Researcher: The target is a DUF1934 domain-containing protein from Bacillota.

Target sequence: MEDKEFLLTIVGTQADEEEKDEVELFTTGNFYRTDHSWCIAYDESEATGFEGNRTVVELEDDLGRVTMNRLGNTASQLIIEKGVRHQCTYNTGYGSMIIGVSGDYIHSSLTEKGGELSFGYSLDVNTSLVSENTVTITVRQPEN

Starting nanobody, numbered sequentially along the chain: EVQLVESGGGLVQAGGSLRLSCVASGITVKNAELAWYRQPPGNERDWVATINRMLKLQADSVKGRFTVSRDNAKNTLYLQMNSLEPEDTATYYCWDRLHNIWGQGTLVTVSS

Structure prediction before any mutation:
């Protein structure tokens, strides 16, 4: 198979008025090119909290947008665009709600050899800020 | 197997505070998608808050008053409830979305 697995390090931070938290994950996944974007995809596991689902993070070439899609039984989508508030639907399991996702920054050094994607965003409900978040994904080629 | 055990409920006067705990076993709270729901007397369960590795959210009805958090070393989910109102009276449940496992609940009663 020509689908080469890459090594992924995913570091997320979450901050609200009371607490700041950081989560670091190590997994393997796919890193590939579309006509307009780079995509980073990995299968969720029990250790990542969404076993049976697959997450695809898509970075558009102009660095204008990052989309985080979780595919499967707990499907969701977050759209991060700098300076833009997107309304996204969050499925709570027994219903859904609309959240606001406001992009802060998108930085990328991704090439065919891997690299780093970093982005920040804030979440709101009815424009009331809930949390500020960052995500950094490091994509490394496997040894050999 | 996954087990969730809530605690910290009780009787409190309006304007008061409580912190609920949900101790988990069989999962690692750090990466899980966990939620708080509440069931007011005679009503259906309502979503209160969700936490996972990518987001923290609270329902609009509790925004600014309730905060969801976790302590990864204790494998425990928390709900900090401030400025409690009589309408917050309910049985509060934690929920593991991946396994569809509920705790047994902890009762919060807010008196006027």
């Amino acid at each position: 198979m020509e689908d080469k697995e890459f090594l992924l390090t995913i570091v997320g931070t979450q901050a609200d008025e009371e607490e700041k938290d950081e989560v670091e994950l190590f997994t393997t996944g796919n890193f590939y090119r579309t006509d307009h974007s780079w995509c980073i995809a990995y299968d969720e596991s029990e250790a990542t909290g969404f076993e049976g689902n697959r997450t695809v993070v898509e970075l558009e070439d102009d660095l204008g947008r990052v989309t985080m899609n979780r595919l499967g039984n707990t499907a969701s989508q977050l759209i991060i665009e700098k300076g833009v508030r997107h309304q996204c639907t969050y499925n709570t399991g027994y219903g859904s709600m609309i959240i606001g996702v406001s992009g802060d920054y998108i930085h990328s050094s991704l090439t065919e050899k891997g690299g780093e994607l970093s982005f920040g965003y804030s979440l709101d409900v009815n424009t009331s800020l809930v949390s500020e978040n960052t995500v950094t994904i490091t994509v490394r080629q496997p040894e050999n | 197997e996954v087990q969730l055990v809530e605690s910290g409920g009780g009787l409190v006067q309006a304007g008061g505070s409580l912190r609920l705990s949900c101790v988990a076993s069989g999962i690692t709270v750090k990466n899980a998608e966990l939620a708080w729901y509440r069931q007011p007397p005679g009503n259906e369960r309502d979503w209160v808050a969700t936490i996972n590795r990518m987001l923290k959210l609270q329902a609009d009805s509790v925004k600014g008053r309730f905060t969801v958090s976790r302590d990864n070393a204790k494998n425990t989910l928390y709900l900090q409830m401030n400025s409690l109102e009589p309408e917050d009276t309910a049985t509060y449940y934690c929920w593991d979305r991946l396994h569809n496992i509920w705790g047994q609940g902890t009762l919060v009663t807010v008196s006027s």

Modeller: All structures and outcomes here come from computed predictions, not from measurement.

Researcher: The binder's Lys30, in CDR1, rests on target Val23, and its Leu98, in CDR3, on target Phe50 and Glu51. What happens to binding with K30R and L98N?

Modeller: It probably stays level, so the starting design remains the baseline. Arg30 forms a salt bridge with target Asp21 and a hydrogen bond to the Glu22 backbone, while Asn98 only grazes the target. Polar gains may offset lost packing.

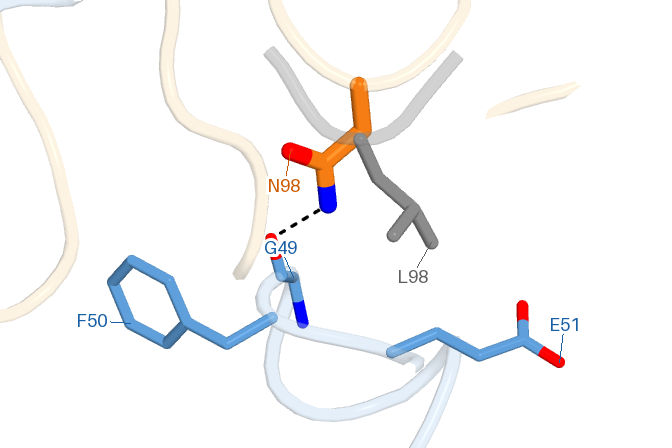
L98N beside target Gly49, Phe50 and Glu51, with the old side chain gray, the new one orange and target residues blue. Here and below, any dashes link polar atoms that lie close in one sampled model; the discussion ignores those that don't recur across predictions.

Researcher: Binder Leu55, in CDR2, lies against target Tyr90, its backbone hydrogen-bonded to Gln14. Binder Trp95, in CDR3, covers target Gly93 and Tyr94. Do L55H and W95H help or hurt?

Modeller: They are predicted to hurt badly, and no reliable pose emerges. Histidine may be too polar to replace the hydrophobic packing, though either change could be responsible.

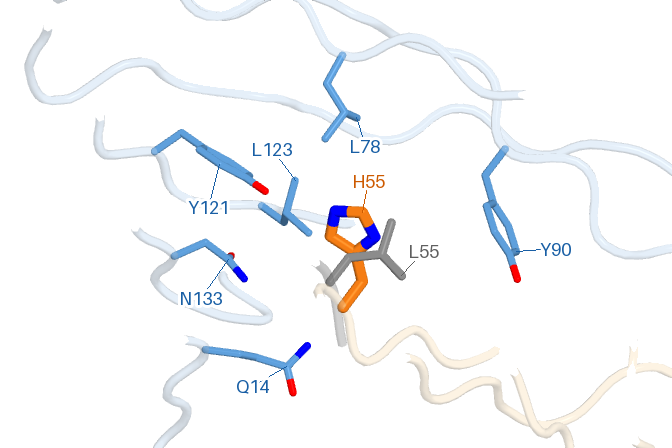
L55H near target Gln14, Tyr90 and Leu123.

Researcher: Binder His99, in CDR3, only brushes target Glu46. What is the impact of H99R together with L98N, at the leucine touching target Phe50 and Glu51?

Modeller: Predicted binding strength is about the same, so neither is kept. Arg99 hydrogen-bonds to the target's Glu46 backbone, and Asn98 lies against Gly49 and Phe50. These contacts seem worth about as much as the old ones.

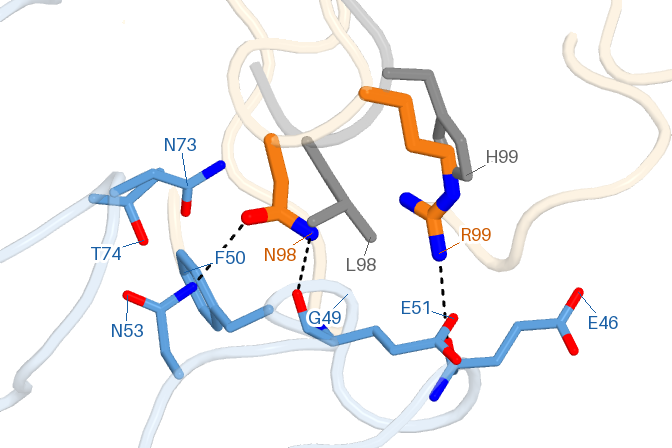
L98N and H99R near target Glu46, Gly49 and Phe50.

Researcher: Binder Ala32, in CDR1, hardly reaches target Gly49. What would you anticipate from A32S with K30R, at the lysine resting on target Val23?

Modeller: Essentially no change in predicted binding, so the baseline stands. Arg30 reaches target Asp21 and Glu22 while keeping Val23, and Ser32 is as peripheral as the alanine. The salt bridge apparently adds little, perhaps because water competes for it.

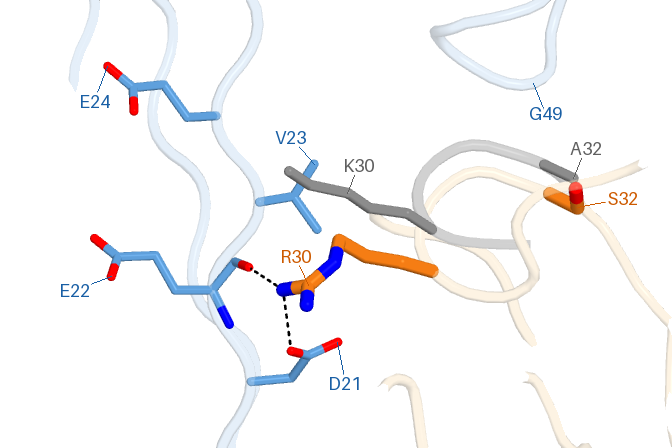
K30R and A32S near target Asp21, Glu22, Val23 and Gly49.

Researcher: Would K30R with L98Y, replacing the residues on target Val23 and on Phe50 and Glu51, bind less well than the baseline?

Modeller: No, comparable binding is expected, and the baseline stays. Arg30 again pairs with target Asp21, but Tyr98 merely skims Glu51 and Asn73, so its ring seems to find little to pack against. Binder Arg53 gains contacts, while binder Glu33 loses its salt bridge to target Arg70.

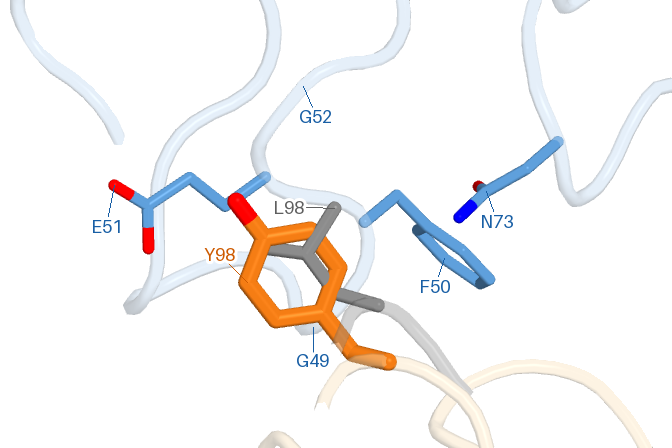
L98Y near target Phe50, Glu51 and Asn73.

Researcher: In CDR2, binder Lys56 forms a salt bridge with target Asp16, and binder Leu57 nestles against target Tyr90, Ile99 and Leu123. Say whether K56Y with L57H hurts or helps.

Modeller: The pair hurts predicted binding severely, leaving no dependable pose. It removes a charge pair and puts a polar ring on a hydrophobic patch, and either could explain the drop.

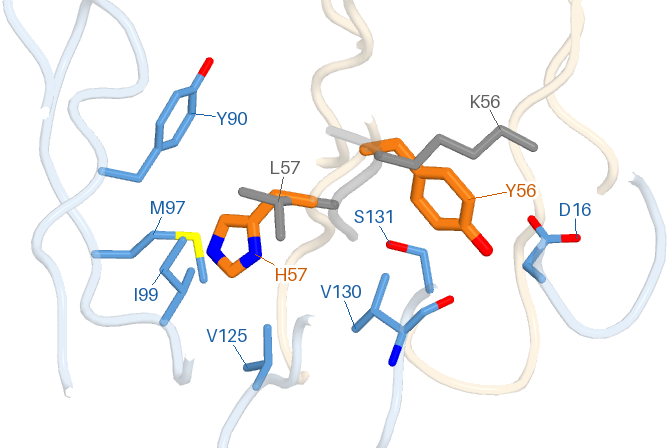
K56Y and L57H laid onto the earlier design's pose, near target Asp16, Tyr90 and Ile99.

Researcher: Binder Arg97, in CDR3, touches target Thr74 and hydrogen-bonds to Asn91, but sits near the like-charged target Arg70. What happens with R97T plus L57F, at the leucine on that hydrophobic patch?

Modeller: Binding probably deteriorates sharply, and the placement is uncertain. Threonine would ease the repulsion but is probably too short to keep the hydrogen bonds. Phenylalanine is hydrophobic, yet may not fit where leucine does.

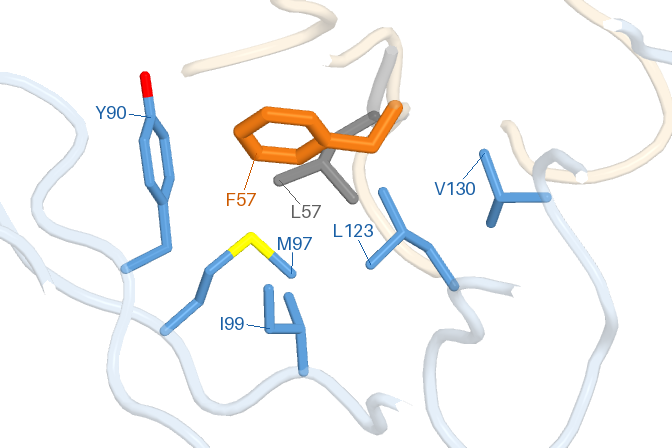
L57F laid onto the earlier design's pose, near target Tyr90, Ile99 and Leu123.

Researcher: Binder Leu55 and Leu57 both lean on target Tyr90. Do L55Y and L57K help or hurt?

Modeller: They hurt greatly in the prediction, again without a trustworthy pose. Tyrosine adds bulk, and lysine brings charge to a nonpolar surface. Every variant replacing either leucine fares badly, suggesting that compact aliphatic side chains suit this patch, although none is tested alone.

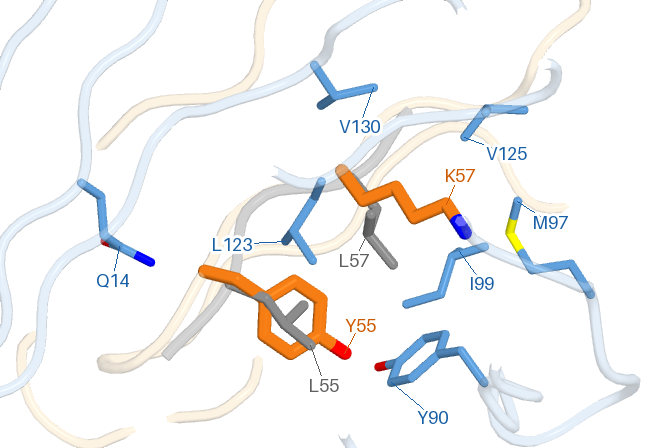
L55Y and L57K laid onto the earlier design's pose, near target Gln14, Tyr90 and Ile99.

Researcher: Binder Ile51, in CDR2, makes only glancing contact with target Gln14. What is the impact of I51H with K30N, at the lysine on target Val23?

Modeller: Predicted binding strength decreases, and no clear pose results. Asparagine lacks the reach and charge of lysine or arginine. Ile51 may help support its loop, but its contacts don't explain the decline.

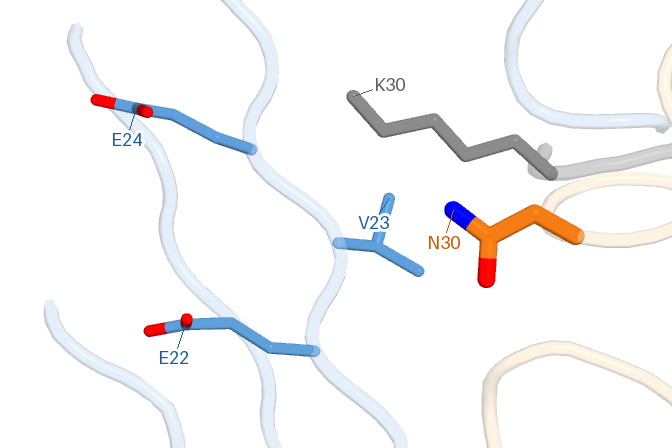
K30N near target Glu22, Val23 and Glu24.

Researcher: Binder Arg53, in CDR2, lies across target Val23, Leu25 and Phe50, hydrogen-bonds to Tyr42 and pairs with Glu44. What would you anticipate from R53K with L98I, at the leucine on target Phe50 and Glu51?

Modeller: A predicted decline, with no convincing pose. Lysine keeps the charge but lacks arginine's flat guanidinium group, which can pack and donate several hydrogen bonds at once. Isoleucine's branching could also contribute.

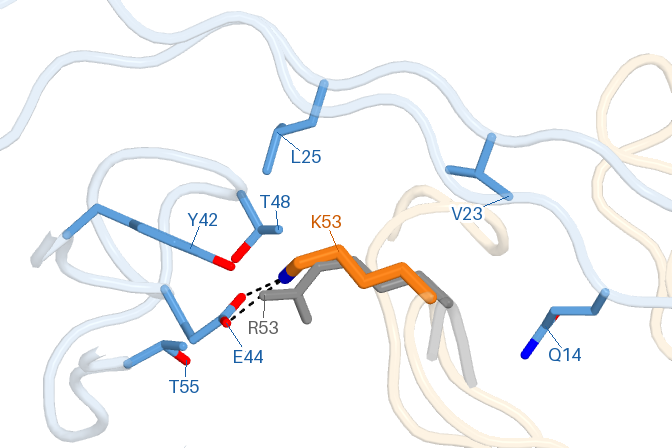
R53K near target Val23, Tyr42 and Glu44.

Researcher: Binder Met54, in CDR2, touches target Met68, and its backbone hydrogen-bonds to Tyr121 and Asn133. Would M54Q with L98N, again beside target Phe50 and Glu51, bind less well than the baseline?

Modeller: No, far better binding is expected, and this becomes the baseline. The pose shifts. Gln54 hydrogen-bonds to target Tyr121 and Asn133, rests on Leu123, and reaches Ser131 through its backbone. Asn98 sits on target Phe50 and hydrogen-bonds to Asn53 and the Glu51 backbone.

Glutamine's amide plausibly suits these polar neighbours better than methionine does. The earlier variants with L98N stay level, which hints at Gln54, but the two changes may work together.

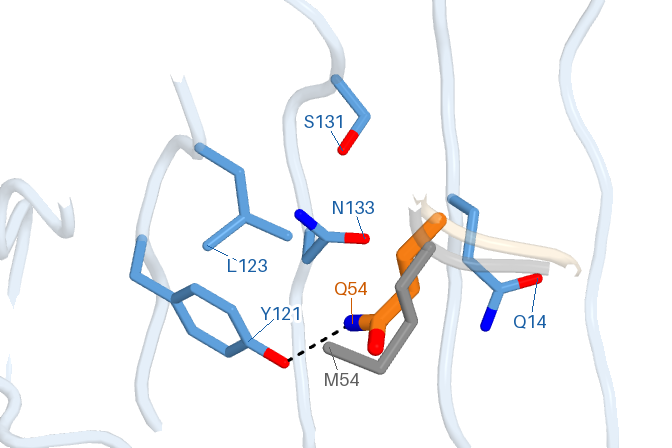
M54Q near target Tyr121, Leu123, Ser131 and Asn133, with the old binder laid onto the new pose.

Researcher: In this baseline, binder Trp95 covers target Gly93 and Tyr94, and binder Asn100, also in CDR3, just brushes Tyr94. Say whether W95F with N100D hurts or helps.

Modeller: It is predicted to hurt, so both are dropped. Neither new residue holds a steady contact, and binder Tyr37 loses its hydrogen bond to the target's Thr92 backbone. The smaller ring may fail to span this loop, and the added negative charge may be unwelcome on an acidic target.

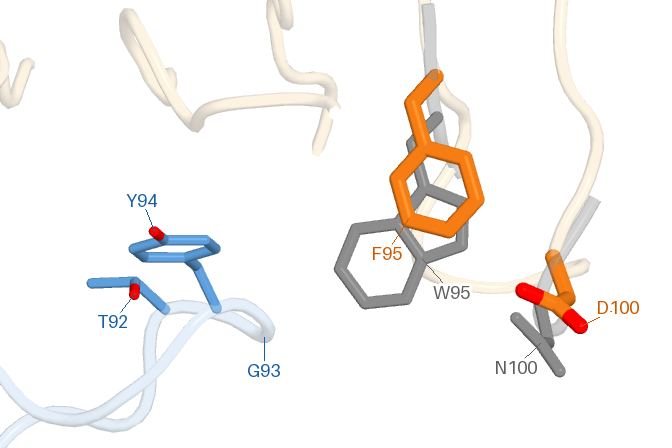
W95F and N100D near target Thr92, Gly93 and Tyr94.

Researcher: Binder Lys30 now forms a salt bridge with target Asp21, while binder His99 has no lasting contact. What happens with K30R and H99R?

Modeller: Binding probably improves, and both join the baseline. Arg30 keeps the bridge to target Asp21, Arg99 adds one to Glu46, and binder Asn98 gains contact with target Thr74. The extra charge pair is a plausible reason, though neither change is isolated. Both appear in level variants earlier, so their value may depend on the shifted pose.

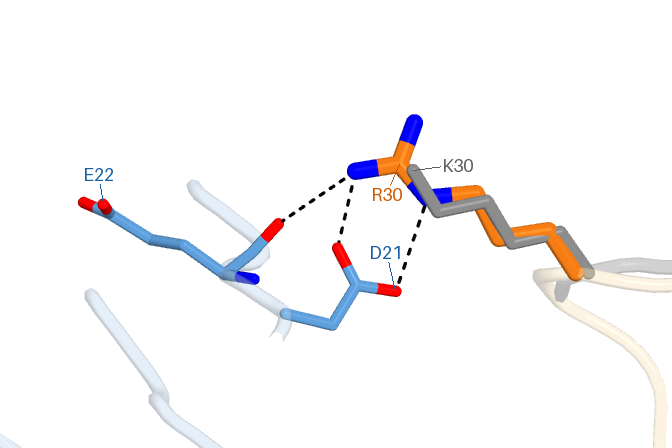
K30R near target Asp21 and Glu22.

Researcher: Binder Gln54 hydrogen-bonds to target Tyr121 and Asn133, and binder Gln58, also in CDR2, scarcely meets target Met97. Do Q54I and Q58F help or hurt?

Modeller: They hurt predicted binding heavily and are not kept. Ile54 only grazes its neighbours, Phe58 stays marginal, and binder Arg53 loses a salt bridge to target Asp21. Isoleucine's side chain cannot hydrogen-bond, which fits the idea that this site prefers an amide, though Phe58 may share the blame.

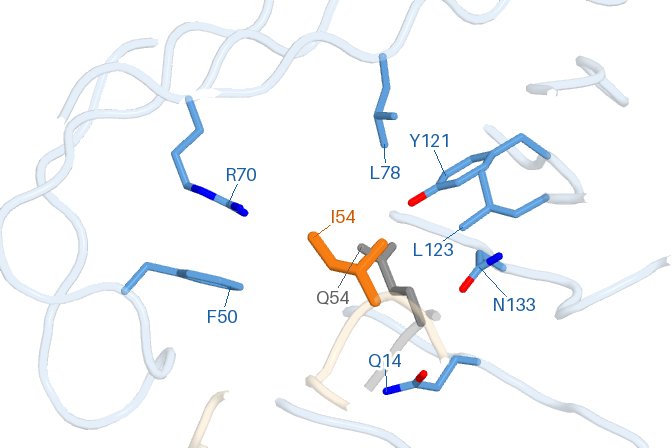
Q54I near target Tyr121, Leu123 and Asn133.

Researcher: Binder Asn31, in CDR1, rests on target Ala47. Binder Arg53 now lies against target Gln14 and Val23 and pairs with Asp21. What is the impact of N31D with R53K?

Modeller: Predicted binding strength falls steeply, so the baseline holds. The pose shifts, Asp31 hardly meets target Thr48, and Lys53 keeps only Val23. Binder Gln54 also loses target Asn133. Both variants with Lys53 decline, suggesting that charge alone cannot replace arginine, though Asp31 may also be repelled by nearby target glutamates.

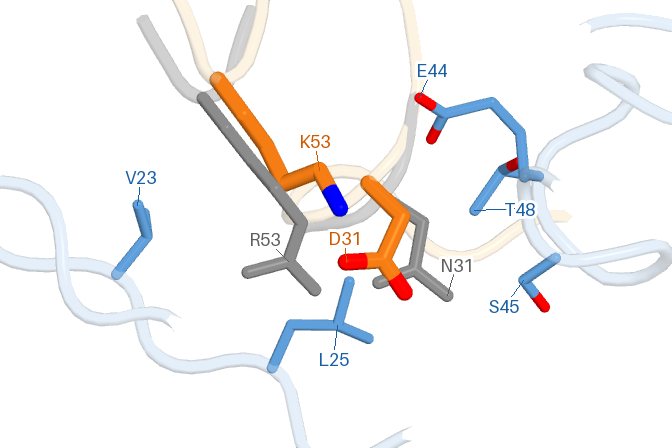
N31D and R53K near target Val23, Glu44 and Thr48, with the old binder laid onto the new pose.

Researcher: Which design is best overall?

Modeller: The one carrying K30R, M54Q, L98N and H99R. It is predicted to bind far better than the start, with a confidently modelled interface.

Final sequence: EVQLVESGGGLVQAGGSLRLSCVASGITVRNAELAWYRQPPGNERDWVATINRQLKLQADSVKGRFTVSRDNAKNTLYLQMNSLEPEDTATYYCWDRNRNIWGQGTLVTVSS

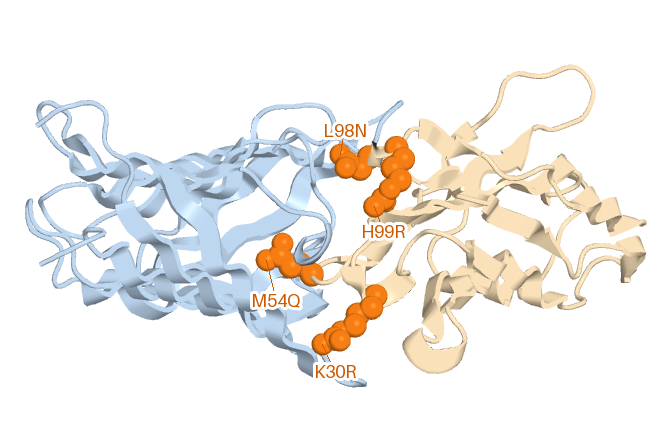
The whole final complex, with the target pale blue, the binder pale orange and side chains that differ from the start as orange spheres.

Researcher: What does this target want from a binder?

Modeller: The predictions favor a hydrophobic center with polar and charged contacts around it. Binder Leu55 and Leu57 cover target Tyr90, Leu123 and Met97, while Trp95 and framework Tyr37, Trp47 and Trp102 gather around the target loop from Thr92 to Tyr94.

They favor amides at binder positions 54, facing target Tyr121 and Asn133, and 98, facing Glu51 and Asn53, with binder Arg97 hydrogen-bonding to target Asn91. Positive side chains meet the acidic residues: binder Arg30 and Arg53 pair with target Asp21, Lys56 with Glu18, Arg70 with Glu19 and Arg99 with Glu46.

Since all changes come in pairs, the cautions are inferences. The predictions argue against rings or charges replacing the two leucines, smaller residues at binder positions 95 and 97, lysine at 53, isoleucine at 54, and aspartate at 31 or 100.